The binder, an antibody Fv, covers a surface of loops and short strands on a DUF551 domain-containing protein from Alphaproteobacteria. The patch is rich in acidic side chains, with an arginine, a histidine and several nonpolar residues among them. Binding was never measured, and every structure and outcome here comes from a computer prediction.

Target sequence: MITAKYIPWEPIATLPEDRKDGRRLLLWEIDVPVIGRWDSGRESWEDPESMHVLEEVTHWADINPPV

Starting design: VH: EVQLAESGGGLVQPGGSLRLSCAASGFTIGGKLMHWVRQVTGNGLEWVSTIFNEKNIYYSDSVKGRFTVSRENAKNALFLQINGLRAGDTAVYYCARFSRRSGTWFYLWGRGTLVTVSS VL: DIQMTQSPSSLSASLGDRVTITCRASQTINSFLNWYQQKPGKAPKLLIYGASTLQIGVPSRFSGSGSGTDFTLTISSLQPEDFATYYCQQDYGEYPLTFGQGTRLEIK

Co-folded model of the target and the binder:
Amino acid sequence: MITAKYIPWEPIATLPEDRKDGRRLLLWEIDVPVIGRWDSGRESWEDPESMHVLEEVTHWADINPPV
Amino acid sequence: EVQLAESGGGLVQPGGSLRLSCAASGFTIGGKLMHWVRQVTGNGLEWVSTIFNEKNIYYSDSVKGRFTVSRENAKNALFLQINGLRAGDTAVYYCARFSRRSGTWFYLWGRGTLVTVSS
Amino acid sequence: DIQMTQSPSSLSASLGDRVTITCRASQTINSFLNWYQQKPGKAPKLLIYGASTLQIGVPSRFSGSGSGTDFTLTISSLQPEDFATYYCQQDYGEYPLTFGQGTRLEIK
Repeated sequence: MITAKYIPWEPIATLPEDRKDGRRLLLWEIDVPVIGRWDSGRESWEDPESMHVLEEVTHWADINPPV
Repeated sequence: EVQLAESGGGLVQPGGSLRLSCAASGFTIGGKLMHWVRQVTGNGLEWVSTIFNEKNIYYSDSVKGRFTVSRENAKNALFLQINGLRAGDTAVYYCARFSRRSGTWFYLWGRGTLVTVSS
Repeated sequence: DIQMTQSPSSLSASLGDRVTITCRASQTINSFLNWYQQKPGKAPKLLIYGASTLQIGVPSRFSGSGSGTDFTLTISSLQPEDFATYYCQQDYGEYPLTFGQGTRLEIK
């Protein structure tokens, strides 16, 4: 098996509930990767910089520090 | 073809009501931010309302309590109920989609529908 | 609320001129600034988003620059179809979304 460095995208439906704690995640919004977080009060994914609602989030990945 | 088409404008008495509709074609409105923006003849553009979901609905101060935005995903349509109309509400009302990350299909304006509040 | 102030309010120019329109935000909006063109009886058309990114299908004579509070739209060589009204608009996170008052570009 050839191991390439890929972002391990998972369908958003697989997201564990503990990931909706306000932590930053990699999200696939429409056709681009973005950094986002879940806002439990507004029940939406948000850009932490602009506070815009993220639209059509289809995939997620953890943000892991480099090793 | 990707487009937005507004309807439901017309002439109305002060204090009256209208229901504006926005039909989307070529894309689905579910999961997207949708906006209403109005323009008084000869004047600039004024944001009116934005909807994403039932927890993400926003209104300008000039229309709060009088206007209600909604959408029906089954009809692929956005609606604006406009009540308690005043002379200052006379404008062309646009349905619009803005996206800070998108190309052509994420920045759309309809052709507008005219609301005239006569004295 | 974030106020957007455009300058000038109107401008007369000749074909081939370089035209510059400015937009100032009352507080930082980073680069969350859009430019629109509007012709009479028509809906606004997006030219530039993110302060400097050209929308698909917009001629390369249009360019945008700036960040923070001061932004510029430039038309490098004015063409007959460029006579219109131009608006800036911020979409920095919080509502209300606000537009500049517009700049009407007219033939000299």

H: and L: mark the binder's heavy and light chains, and unprefixed residues belong to the target. Numbering runs sequentially along each chain, not by an antibody scheme. Each variant is built on and compared with the parent, the best design so far.

## Variant 1

Q: What does H:N56W/L:Y92G do to the starting design?

A: Predicted binding is stronger, and both edits are carried forward. In CDR-H2, H:Asn56 hydrogen-bonds to Ser44 and the Arg42 backbone. Tryptophan instead lays its broad ring against Arg42 and Val53, while H:Asn53 takes up a bond to the Arg42 backbone. In CDR-L3, a tyrosine that only grazes the target gives way to a glycine whose backbone bonds to His52, though L:Phe32 loses touch with Ser50. Either edit could supply the gain.

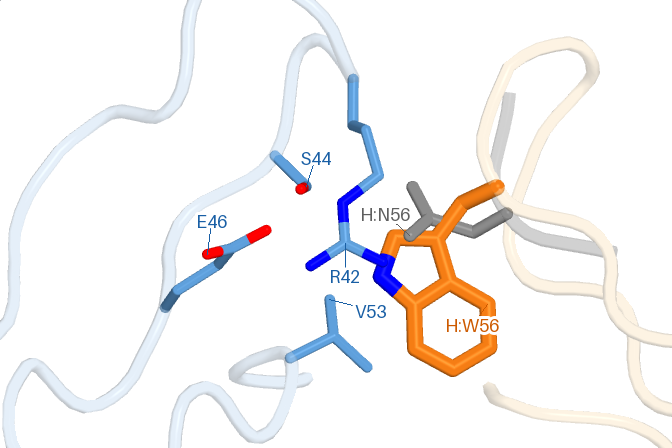
H:N56W beside Arg42, Ser44 and Val53, with the old side chain gray, the new one orange and target residues blue. Here and below, any dashes link polar atoms that lie close in one sampled model; the text follows the consensus of the predictions, so the two can differ.

## Variant 2

Q: How does H:N53Q/L:G93Q fare?

A: It is predicted to bind far worse. In the parent, H:Asn53 bonds to the backbone of Arg42 and Glu43, and L:Gly93 lies lightly against His52. The variant cannot be placed reliably, so its contacts are unknown. Glutamine may be too long for the first site or too bulky for the second.

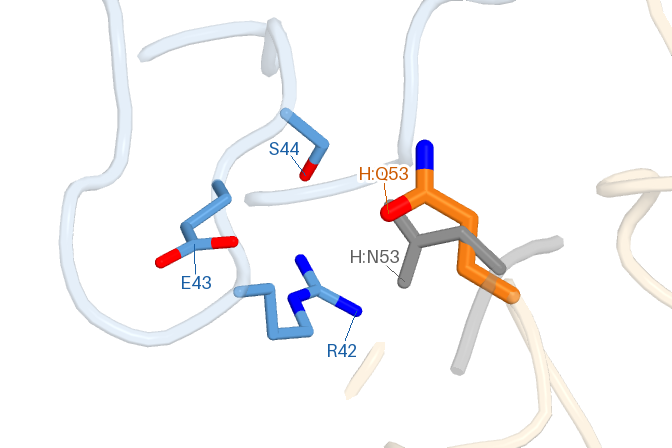
H:N53Q with Arg42, Glu43 and Ser44.

## Variant 3

Q: What follows from H:F52A/L:G92N?

A: The pair underperforms badly in silico. H:Phe52 rests against Ser44, Val53 and Glu55, and the L:Gly92 backbone bonds to His52. No dependable complex emerges after the edits. Alanine may leave a gap where the ring was, but asparagine could also disturb CDR-L3.

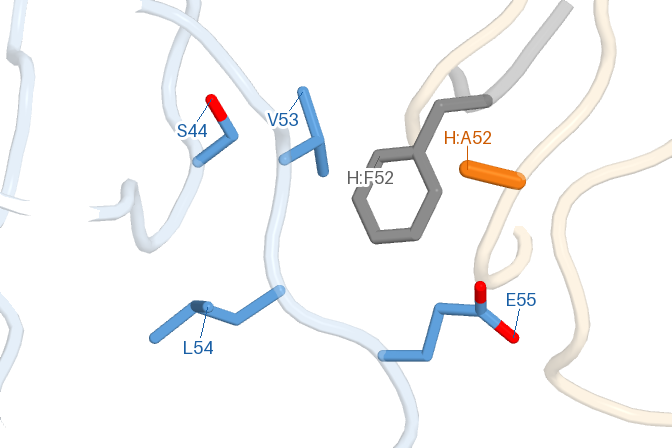
H:F52A with Ser44, Val53 and Glu55.

## Variant 4

Q: What about H:S99K/H:Y107G, both in CDR-H3?

A: This variant outperforms the parent in silico and replaces it. H:Ser99 only brushes Glu55, and H:Tyr107 and both new residues make no lasting target contact. The gains appear nearby: H:Arg101 bonds to the Glu29 backbone and forms a salt bridge with Asp31, which the H:Thr104 backbone also engages. The edits may reshape the loop, and added positive charge may suit the acidic surface, but their shares cannot be separated.

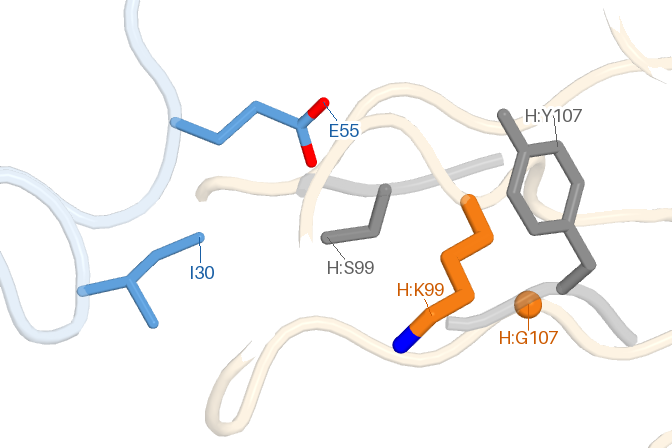
H:S99K/H:Y107G with Ile30 and Glu55.

## Variant 5

Q: Where does H:F52L/H:W56N lead?

A: Predicted binding is weaker. Of the phenylalanine's partners, leucine keeps only Glu55. Asparagine bonds to the Arg42 backbone but gives up the tryptophan's cover of Arg42 and Val53, and H:Leu33 also leaves Val53. New contacts, including a salt bridge from H:Arg100 to Glu55, do not appear to make up for uncovering this nonpolar spot.

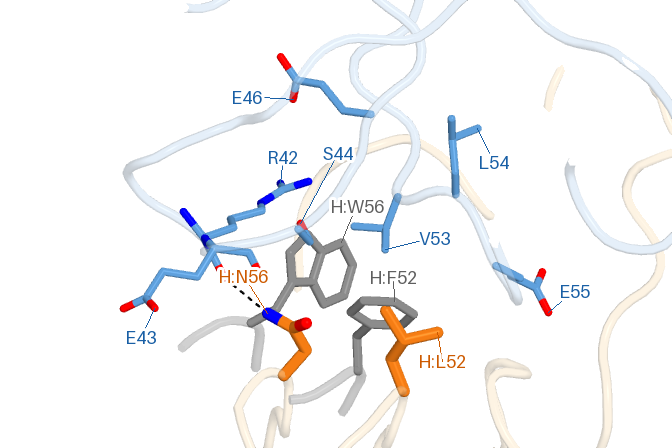
H:F52L/H:W56N around Arg42, Ser44, Val53 and Glu55.

## Variant 6

Q: What happens with H:L33H/H:W56S?

A: Predicted binding is much weaker. In CDR-H1, histidine keeps the leucine's contacts with Val53 and Glu55 and adds a hydrogen bond to Glu55. Serine, however, scarcely reaches Arg42 and misses Val53, while H:Arg101 loses its bridge to Asp31. Losing the large ring is a plausible cause, though the histidine is not cleared.

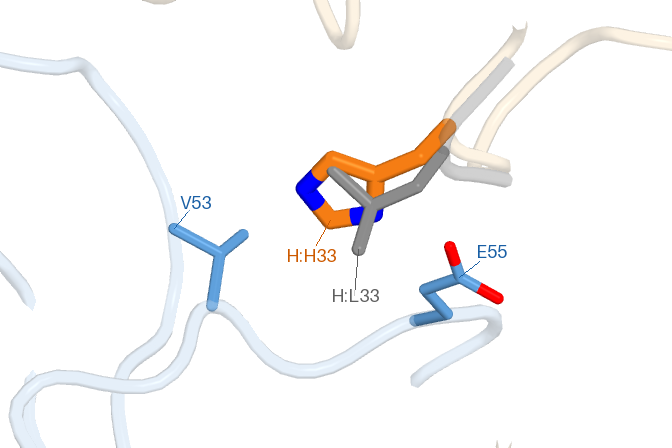
H:L33H with Val53 and Glu55.

## Variant 7

Q: How does H:F52Y/H:W56N compare with the parent?

A: It underperforms in silico. Tyrosine keeps the phenylalanine's contacts and adds a bond to the Leu54 backbone, while asparagine bonds to Ser44 and the Arg42 backbone. Yet H:56 and H:Leu33 both lose Val53, suggesting that these polar bonds are a poor trade for nonpolar contact.

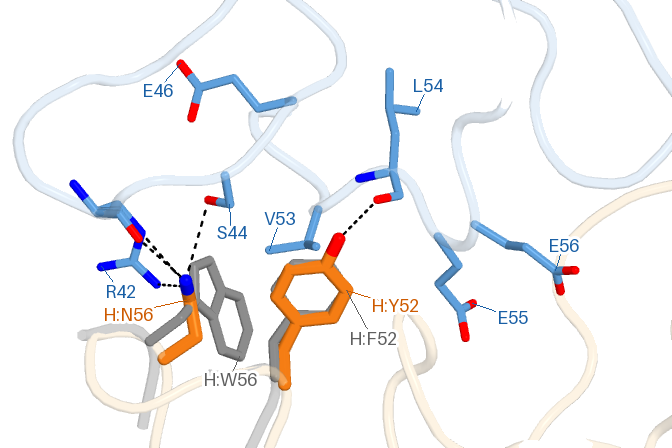
H:F52Y/H:W56N near Arg42, Ser44, Val53 and Leu54.

## Variant 8

Q: What is the effect of H:Y58D?

A: Predicted binding is essentially unchanged, and the parent stays. H:Tyr58 in CDR-H2 leans on Arg42 and hydrogen-bonds to it, whereas the shorter aspartate hardly reaches it. Either the tyrosine contributes little, or attraction between opposite charges offsets its loss.

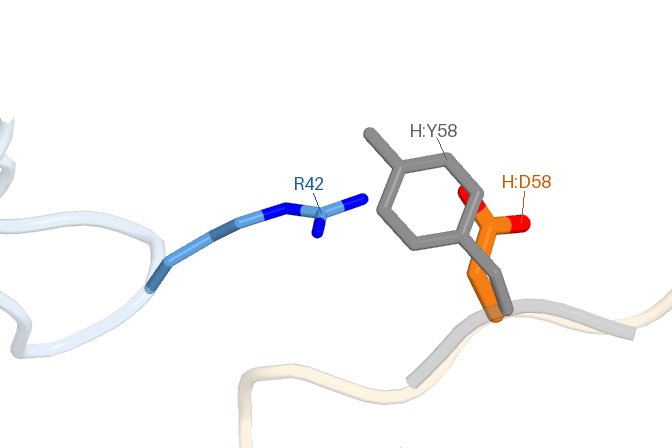
H:Y58D with Arg42.

## Variant 9

Q: What comes of H:G31I/H:S102K?

A: The variant is predicted to bind worse. H:Gly31 in CDR-H1 bonds to Glu56, backbone to backbone. Isoleucine replaces that bond with simple contact, and H:Lys32 and H:Arg97 lose interactions with Glu56. In CDR-H3, lysine just skims Asp31 where serine had no regular partner. A branched side chain may crowd Glu56, but the lysine could share the blame.

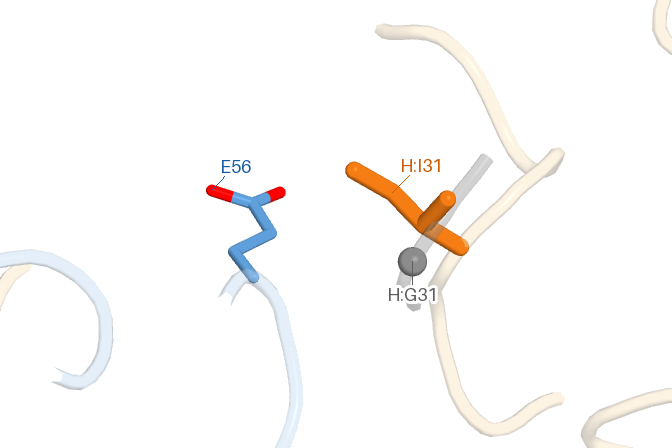
H:G31I with Glu56.

## Variant 10

Q: What does H:F52Y do alone?

A: It weakens predicted binding. The ring still meets Ser44 and Val53 and gains the bond to the Leu54 backbone, but it loses Glu55, and H:Tyr58 no longer leans on Arg42. The added hydroxyl may shift the ring or cost more to strip of water than its bond repays.

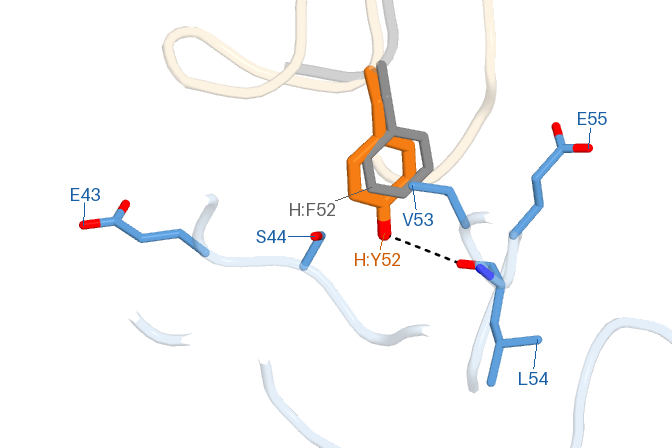
H:F52Y with Ser44, Val53, Leu54 and Glu55.

## Variant 11

Q: And H:F52R?

A: Predicted binding is far weaker. The phenylalanine's fit against Ser44, Val53 and Glu55 gives way to an arrangement too uncertain to interpret. Although Glu55 is close, a long, charged side chain probably suits the site beside Val53 poorly.

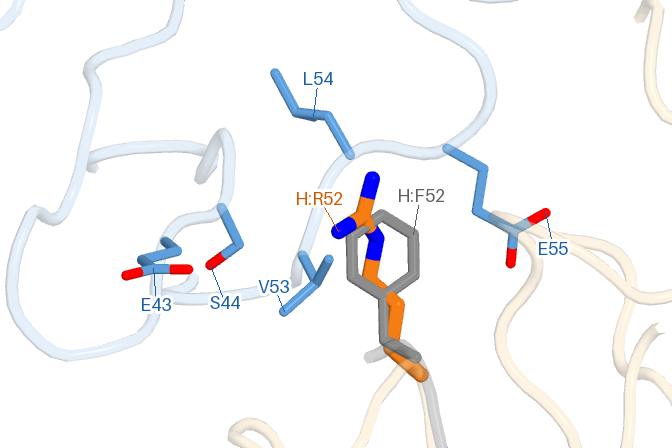
H:F52R with Ser44, Val53 and Glu55.

## Variant 12

Q: How does H:F52L perform by itself?

A: It is predicted to bind better and becomes the parent. Leucine touches only Val53, giving up Ser44 and Glu55. Elsewhere, H:Arg101 gains Val32, L:Phe32 regains Ser50 and the L:Asp91 backbone bonds to His52, although some polar contacts go, including the H:Arg97 bridge to Glu56. A smaller nonpolar side chain may let the other loops settle. Variant 5 differs only by H:W56N, so this comparison also shows the value of H:Trp56.

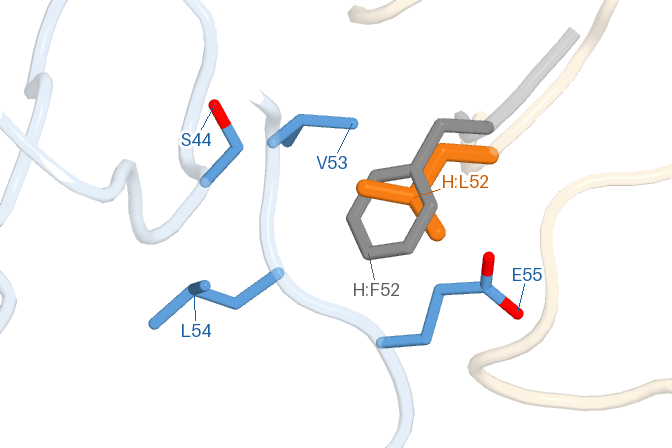
H:F52L with Ser44, Val53 and Glu55.

## Variant 13

Q: What does H:S102R bring?

A: Predicted binding is weaker. Serine has no stable partner, and arginine makes only glancing contact with Asp31. H:Arg101 loses its bond to the Glu29 backbone and H:Leu52 leaves Val53, though H:Arg97 regains Glu56. The extra arginine seems to unsettle a loop that is already well placed.

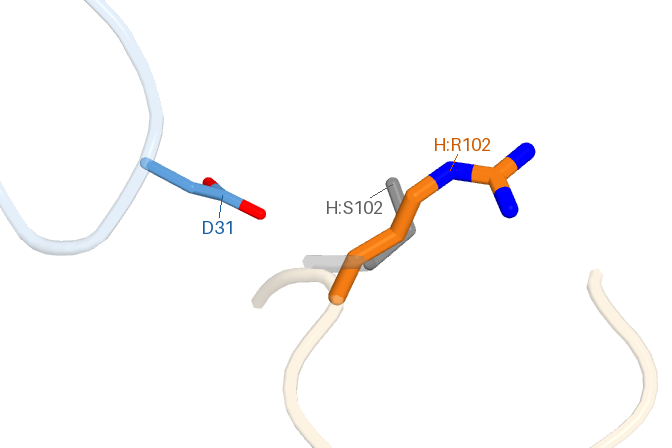
H:S102R near Asp31, with the old binder overlaid on the new pose.

## Variant 14

Q: What is the result of H:S102R/L:Y95E?

A: It underperforms the parent in silico. Unlike the serine, H:Arg102 here bridges to Glu29 and rests against Val32 and Val34. But H:Arg101 loses its hold on Glu29, so one arginine seems merely to displace the other, and H:Leu52 again leaves Val53. Neither residue at L:95 in CDR-L3 engages the target consistently.

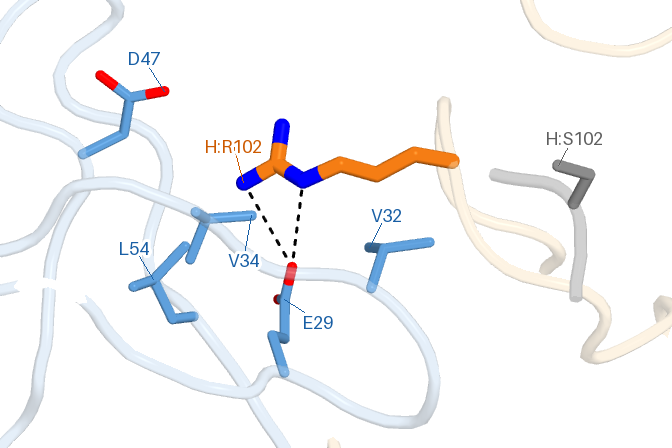
H:S102R near Glu29, Val32 and Val34, with the old binder overlaid on the new pose.

## Variant 15

Q: How does H:S102R/L:F32W turn out?

A: It is predicted to bind worse. In CDR-L1, tryptophan keeps the phenylalanine's contact with His52 but loses Ser50. H:Arg102 only grazes Asp31, and although H:Arg100 gains a bridge to Glu29, H:Arg101 and H:Thr104 lose bonds to Asp31. Since H:S102R underperforms alone, the tryptophan's own effect is unclear.

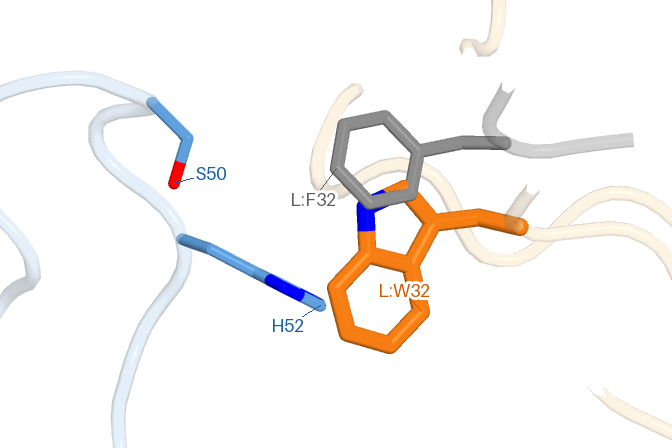
L:F32W with Ser50 and His52.

## The final design

Variant 12 is the best overall, carrying H:F52L/H:N56W/H:S99K/H:Y107G/L:Y92G. It far outperforms the starting design in silico, and its modelled interface is moderately confident.

Final design: VH: EVQLAESGGGLVQPGGSLRLSCAASGFTIGGKLMHWVRQVTGNGLEWVSTILNEKWIYYSDSVKGRFTVSRENAKNALFLQINGLRAGDTAVYYCARFKRRSGTWFGLWGRGTLVTVSS VL: DIQMTQSPSSLSASLGDRVTITCRASQTINSFLNWYQQKPGKAPKLLIYGASTLQIGVPSRFSGSGSGTDFTLTISSLQPEDFATYYCQQDGGEYPLTFGQGTRLEIK

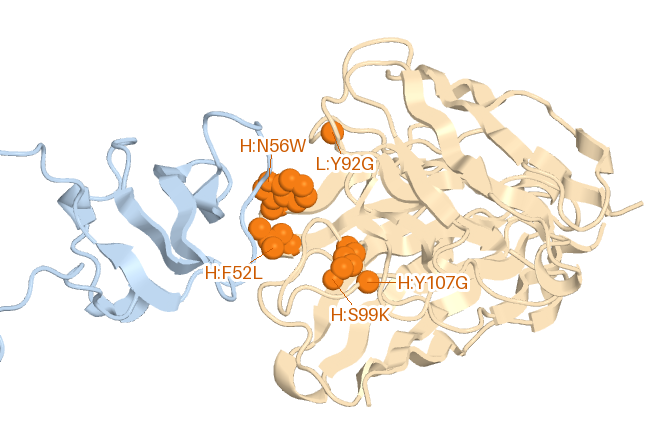
The whole final complex, with the target pale blue, the binder pale orange and side chains that differ from the start as orange spheres.

## What the target wants

The predictions favor nonpolar cover for Val53: leucine at H:52 and tryptophan at H:56, alongside H:Leu33. Around that center, the acidic residues meet positive partners, with H:Lys32 at Glu56, H:Lys55 at Glu43, H:Arg97 at Glu55 and H:Arg101 at Glu29 and Asp31. That last region gains contacts with the H:S99K/H:Y107G pair. H:Gly31, H:Asn53 and L:Gly93 make close hydrogen bonds involving backbone atoms, and L:Phe32 covers Ser50 and His52. Most of these supporting residues are not tested singly, while H:58 tolerates aspartate.

The predictions disfavor tyrosine and especially arginine at H:52, small polar residues at H:56, and arginine at H:102. Even on this acidic surface, an added positive charge or hydrogen bond does not ensure better predicted binding, particularly when it disturbs contacts already in place.